Interviewer: A phenylalanine on a helix, beside a strand the binder pairs with, marks this site on FdhD, the formate dehydrogenase accessory sulfurtransferase from Vibrionaceae.

The target sequence is: TFKLIGFINQHQLSGGAVLVTSRASFEMVQKVASAGVEILFAISSATKMAVDLAERLNVTLVGHCRHGRADAYSHSERIVGML

The starting 86-residue minibinder is: PNRKITIGRESDGTVVITIEAKGRKATAAIDEDDGDVVILIDYNSPDGAPGKIFDAILRIFDDDKDDSPIAIARRTLKDIVDTLNN

Structure prediction before any mutation:
Amino acid sequence: TFKLIGFINQHQLSGGAVLVTSRASFEMVQKVASAGVEILFAISSATKMAVDLAERLNVTLVGHCRHGRADAYSHSERIVGML
Amino acid sequence: PNRKITIGRESDGTVVITIEAKGRKATAAIDEDDGDVVILIDYNSPDGAPGKIFDAILRIFDDDKDDSPIAIARRTLKDIVDTLNN
């Protein structure tokens, strides 16, 4: 997981989305925001620290992305009407 | 079909697959040691609204009875390759 966080940081996206199979952590949100990512999808859960940071950094954080369900934790306006 | 598929390995064992075609790009990084996957989706395509990307991801999950994140992520890469072969 930490290796993949480093991988994300090496890429500079001018707006984009990232999907991860791991839990969304504080460090993950920090790194995706630094890369210019607007939306982070996590198949698993998100930590409270990650949600708080995503709010502050204007990142849409969505967790539990399975079986046609998703829990939007921050800036859900980017995904309104998707379901 | 004019596509570019790049497969490489980082010094730390991370497998990287990049697929580019028709102005779209998807990159997957796979940690072979624990099987974690990250997929980077660049919006820089003519039809790239965030909502459409979210819909596509959710449809991928709807078709899989295996809850493994690795299986879902591998199918995502297969679907991208299949799409680009058209």

How do they meet?

Designer: All structures and binding outcomes here are computed, not measured. Binder Val37, Ile39 and Ile41, on the fourth strand, form backbone hydrogen bonds with target Thr21, Leu19 and Ala17. Binder Val16, Thr27, Ala29 and Leu40 surround that phenylalanine, target Phe7, while the binder's first helix covers a hydrophobic patch around target Phe41. Each variant is compared with its parent, the best design so far.

Interviewer: What does Asp34Lys/Arg74Leu do?

Designer: Predicted affinity increases, and this variant becomes the parent. Binder Asp34, in a loop, hydrogen-bonds to the backbone of target Thr1, which the lysine only grazes. Position 74, on the second helix, has no lasting target contact either way, and binder Asp31 loses its salt bridge to target Lys3. These contacts don't explain the gain, and neither swap can be credited alone.

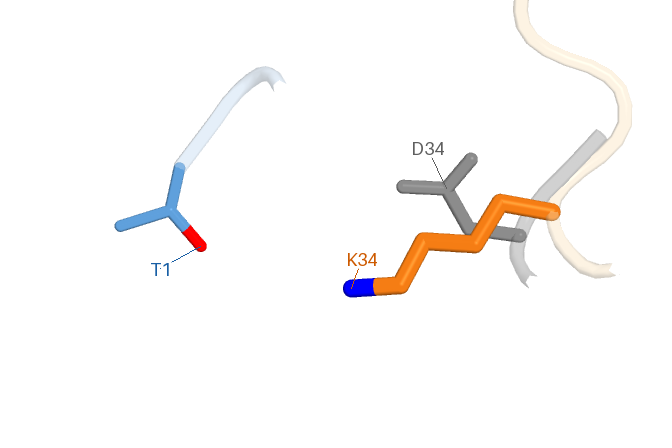
Asp34Lys beside target Thr1, with the old side chain gray, the new one orange and target residues blue. In every panel, a dashed line is a polar contact in that particular model; the description keeps to bonds found in a majority of the models.

Interviewer: And Leu77Arg, on the second helix?

Designer: Predicted affinity is far lower, so the parent stays. Binder Leu77 makes no consistent contact with the target, yet with arginine the model cannot place the binder reliably. Perhaps the leucine supports the binder's own core, where a charge would be costly.

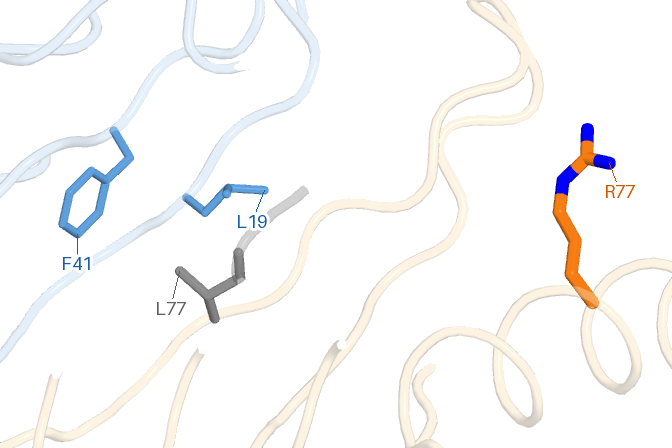
Leu77Arg laid onto the parent's pose, with target Leu19 and Phe41.

Interviewer: How does Leu40Phe/Leu84Met fare?

Designer: It is much less likely to bind, by the model, and is dropped. Binder Leu40 nestles among target Phe7, Ile8, His11 and Val18; phenylalanine trades Val18 for Leu13. Binder Thr27 also leaves target Phe7, and binder Tyr43 leaves target Gly15, although contacts appear at target Thr1 and His67. The ring may be too bulky here, but the second-helix swap at 84, though off the interface, could contribute.

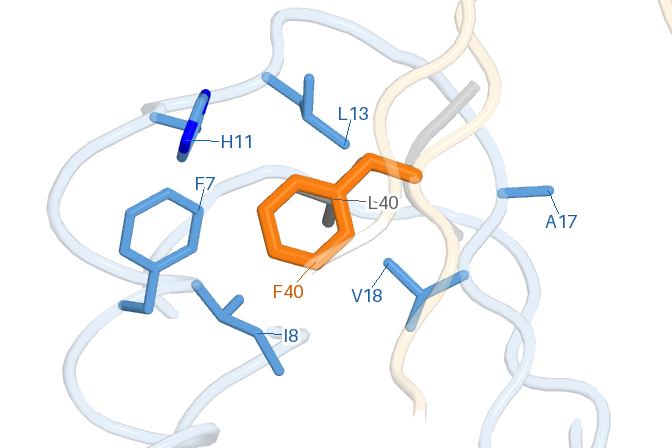
Leu40Phe among target Phe7, Ile8, His11, Leu13 and Val18.

Interviewer: What about Phe54Ser, on the first helix?

Designer: Predicted affinity decreases, so phenylalanine stays. Its ring rests against target Phe41 and Met82, whereas the small, polar serine holds neither. That probably leaves hydrophobic surface uncovered, and a new contact between binder Asp31 and target Lys3 doesn't make up for it.

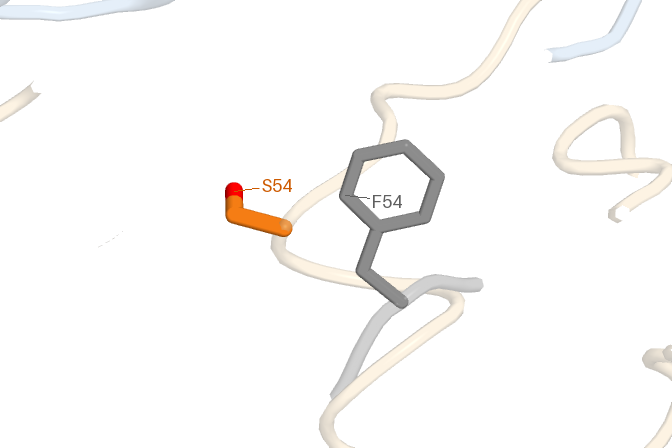
Phe54Ser, with the parent laid onto the new pose and no target residue near enough to draw.

Interviewer: And Asp31Ser, on the third strand?

Designer: Predicted affinity decreases sharply, and the swap is discarded. In the parent, binder Asp31 lies against target Leu4; the serine variant has no dependable docking arrangement. A negative charge near target Lys3 may help even without a persistent salt bridge.

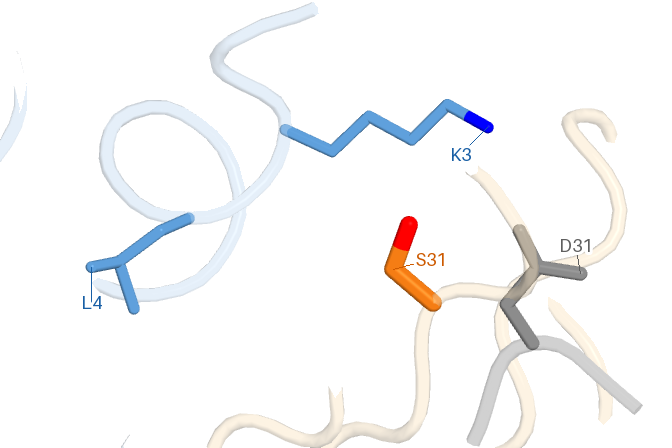
Asp31Ser with target Lys3 and Leu4.

Interviewer: What happens with Ala29Ile, on the same strand?

Designer: By the model, binding is far less likely, so alanine remains. Its methyl group meets target Phe7, and with isoleucine the complex becomes uncertain. A plausible reading is that the target's ring needs the hollow a small residue leaves.

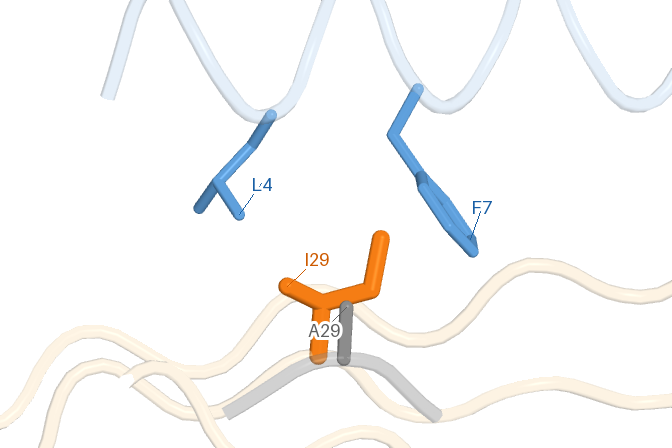
Ala29Ile with target Leu4 and Phe7.

Interviewer: And Asp42Ser, at the end of the fourth strand?

Designer: Predicted affinity is much lower, and the parent stands. Binder Asp42 touches target Leu13, while the variant yields no trustworthy placement. Touching a leucine hardly explains a preference for aspartate, so the cause is unclear.

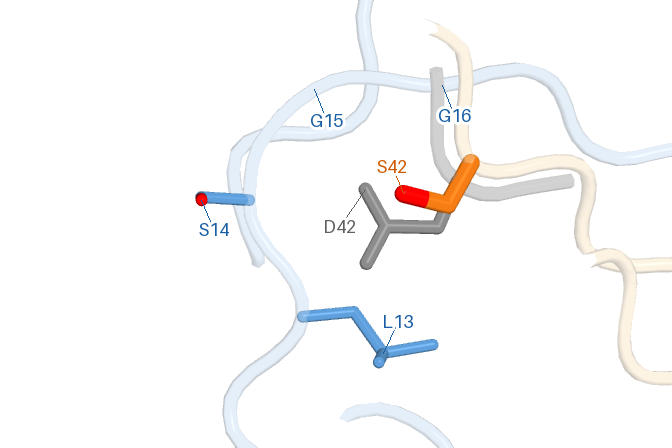
Asp42Ser beside target Leu13, Ser14, Gly15 and Gly16.

Interviewer: What comes of Val38Ile/Ile39Leu, in the middle of that strand?

Designer: A large decrease in predicted affinity, so neither is kept. Binder Val38 fits among target Phe2, Leu4, Ile8 and Val20, and binder Ile39 meets target Leu19 through both backbone and side chain. The variant finds no convincing fit. Isoleucine might overfill the pocket, or leucine, lacking beta branching, might favor the strand less; the pair can't separate these possibilities.

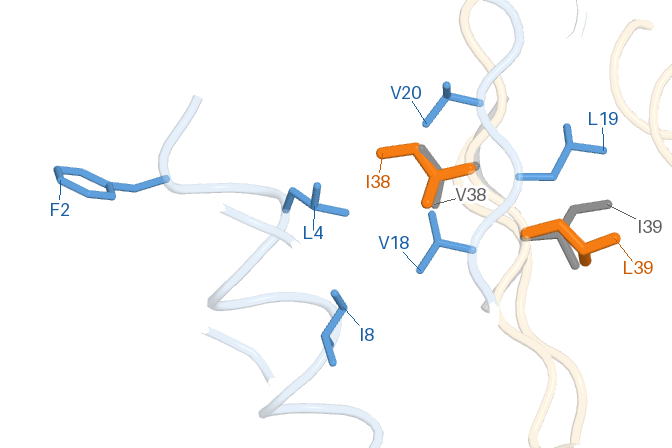
Val38Ile/Ile39Leu with target Phe2, Leu4, Ile8, Val18, Leu19 and Val20.

Interviewer: How about Asp12Phe, in a loop?

Designer: Predicted affinity is lower, and aspartate stays. Both residues make a backbone hydrogen bond to target Lys3, but phenylalanine loses the aspartate's additional close contact with it. An uncharged ring is presumably a poorer neighbor for the lysine.

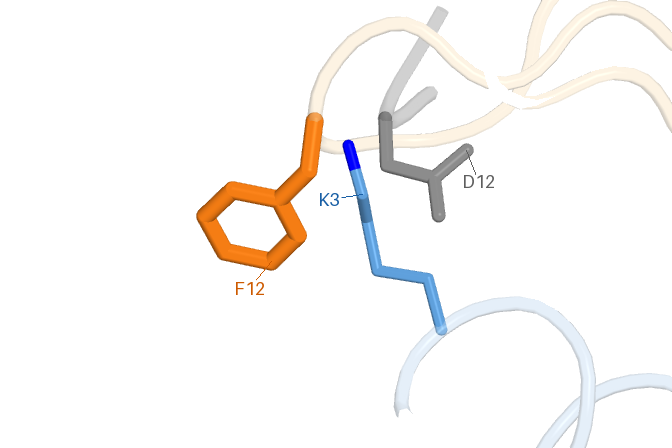
Asp12Phe beside target Lys3.

Interviewer: And Asp62Ala, in the loop after the first helix?

Designer: This variant is more likely to bind, by the model, and becomes the parent. Binder Asp62 has no stable target contact in the outgoing parent, and alanine just brushes target His67 and Gly68. Nearby, however, binder Asp64 gains a salt bridge to target Arg66 and settles against His67 with a hydrogen bond. Removing a charge from this acidic loop may let it sit more favorably.

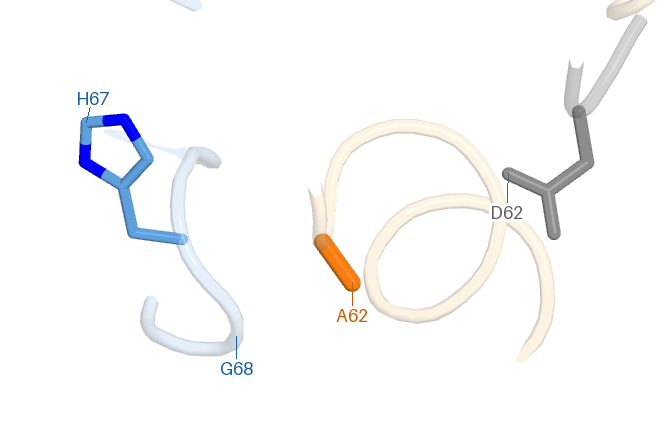
Asp62Ala near target His67 and Gly68, with the old binder laid onto the new pose.

Interviewer: What does Ile41Asn do on the fourth strand?

Designer: Predicted affinity decreases steeply, so isoleucine is retained. Binder Ile41 pairs with the backbone of target Ala17 and leans against that residue; asparagine keeps no regular contact. The binder shifts, and its Val37 loses the pairing with target Thr21, despite new contacts from binder Asp31, Lys34 and Asp36. A hydrophobic, strand-favoring side chain seems to keep the strands aligned.

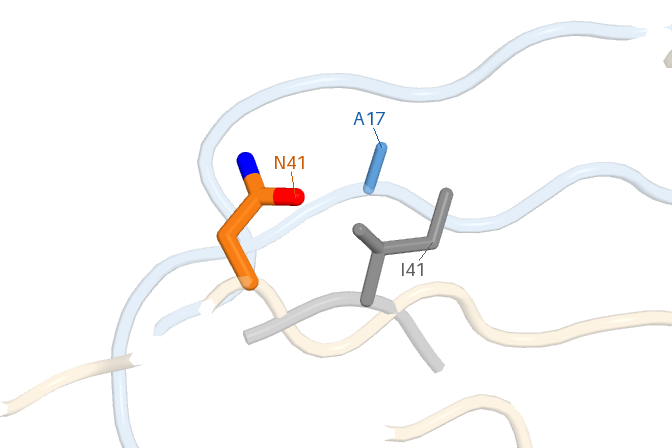
Ile41Asn with target Ala17.

Interviewer: And Asp42Met/Tyr43Asn?

Designer: Predicted affinity is far lower, and both are rejected. In the parent, binder Asp42 meets target Leu13, while binder Tyr43, in the following loop, lies over target Gly15, Gly16 and Ala17 and hydrogen-bonds to Glu38. The variant cannot be positioned with confidence. Glycines expose backbone that suits a flat ring, which asparagine probably can't replace, but changing position 42 could be enough by itself.

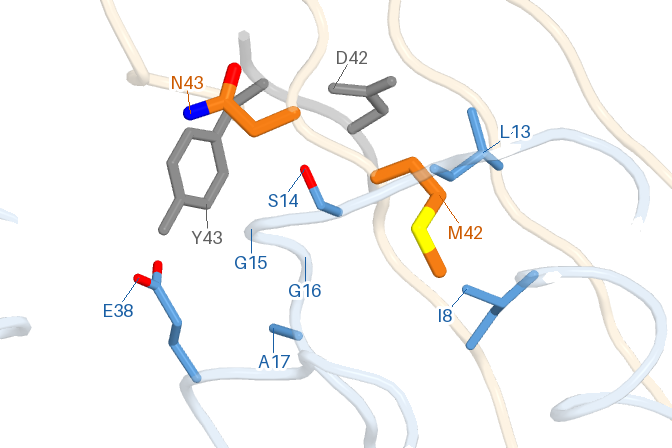
Asp42Met/Tyr43Asn with target Leu13, Gly15, Gly16, Ala17 and Glu38.

Interviewer: What about Gly13Glu/Asp42Leu?

Designer: The model makes binding much less likely, so the parent is unchanged. Binder Gly13, on the second strand, skims target Lys3, and binder Asp42 adjoins target Leu13; after the swaps, no reliable complex emerges. Every variant lacking Asp42 fares badly, suggesting that it matters, perhaps for the neighboring loop's shape. Only the serine variant isolates it, though.

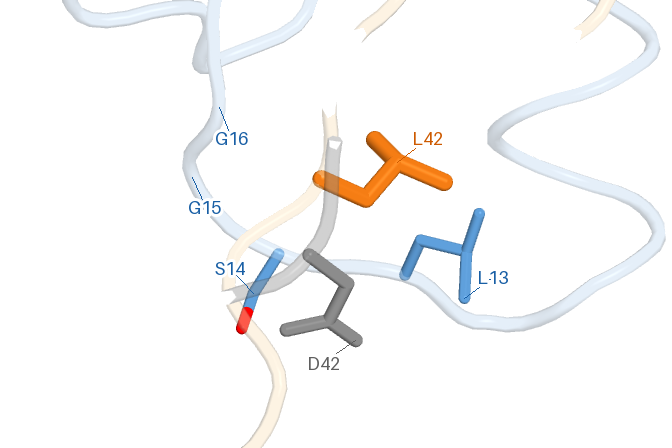
Asp42Leu beside target Leu13, Ser14, Gly15 and Gly16.

Interviewer: And Glu10Arg, on the first strand?

Designer: Predicted affinity is essentially unchanged, and the swap isn't carried forward. Binder Glu10 scarcely reaches target Gln10, whereas arginine hydrogen-bonds to it and lies along target Phe7. Meanwhile, binder Asp64 loses its salt bridge to target Arg66, so gains and losses may cancel.

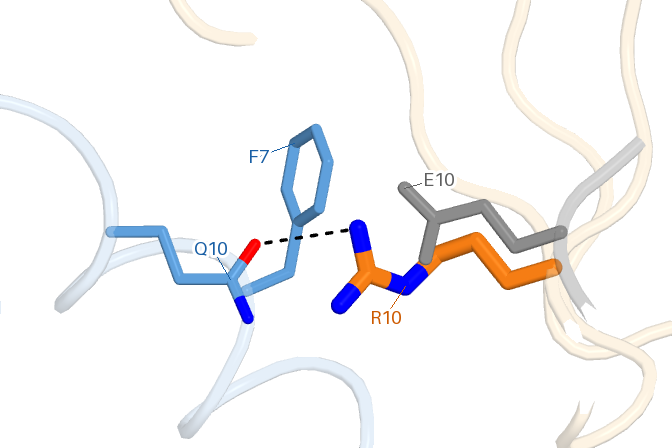
Glu10Arg with target Phe7 and Gln10.

Interviewer: How does Asp12Lys fare?

Designer: Much lower predicted affinity leaves the parent in place. The loop's backbone hydrogen bond to target Lys3 survives, but binder Leu40, Pro50 and Ile53 lose touch with target Ile8, Ile39 and Phe41, respectively, while contacts appear at target Ser14 and Leu83. Repulsion between the lysines may unsettle the fit, consistent with the milder loss from neutral phenylalanine.

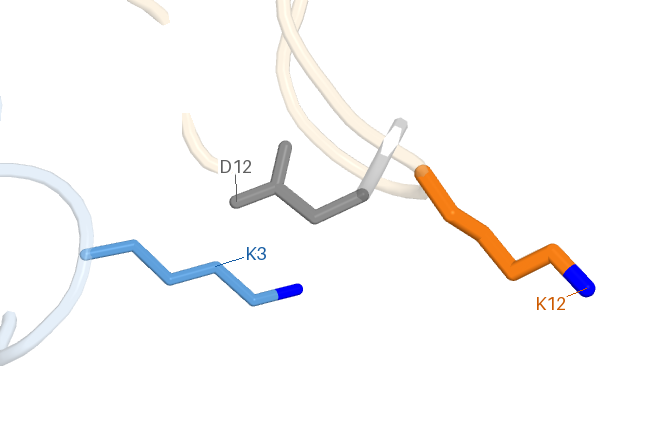
Asp12Lys beside target Lys3.

Interviewer: And Gly51Asp, on the first helix?

Designer: Predicted affinity is higher, and the swap is kept. Binder Gly51 only lightly meets target Arg78 and Ile79. Aspartate sits against target Ile79 and Val80 and hydrogen-bonds to the Val80 backbone. Binder Asn44 also gains a backbone pairing with target Gly15, though binder Val38 leaves target Phe2 and binder Phe61 leaves target Leu19. The new hydrogen bonds plausibly outweigh those losses.

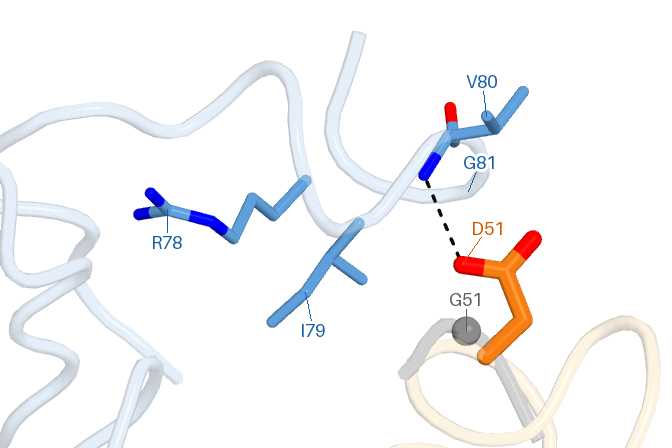
Gly51Asp with target Arg78, Ile79, Val80 and Gly81.

Interviewer: Which design comes out best overall?

Designer: The one carrying Asp34Lys/Gly51Asp/Asp62Ala/Arg74Leu. Its predicted affinity is far higher than the starting design's, and its interface is modelled with confidence.

Its sequence is: PNRKITIGRESDGTVVITIEAKGRKATAAIDEDKGDVVILIDYNSPDGAPDKIFDAILRIFADDKDDSPIAIALRTLKDIVDTLNN

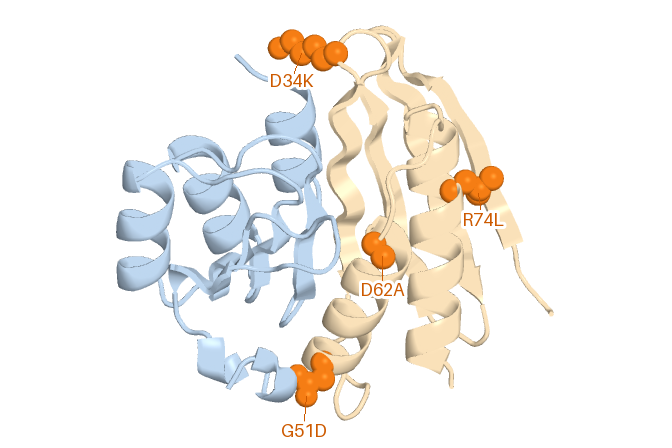
The whole final complex, with the target pale blue, the binder pale orange and side chains that differ from the start as orange spheres.

Interviewer: So what does this target want from a binder?

Designer: The predictions favor a strand paired along target Ala17 to Thr21, with beta-branched hydrophobic residues at binder positions 37, 38, 39 and 41. Around target Phe7, they favor a small residue at binder 29 and probably leucine at 40. Binder Phe54, supported by Ile53 and Ile57, covers the patch at target Phe41, and binder Tyr43 lies over the target's glycines.

At the edges, they favor aspartates at binder 12 and 31 near target Lys3, at 42 where the strand ends, and at 51 to reach the backbone of target Val80. Alanine is preferred to aspartate at binder 62, with neighboring Asp64 engaging target His67. They argue against crowding target Phe7, putting a positive charge at binder 12, making binder 41 or 54 polar, and charging binder 77, even though it lies off the interface.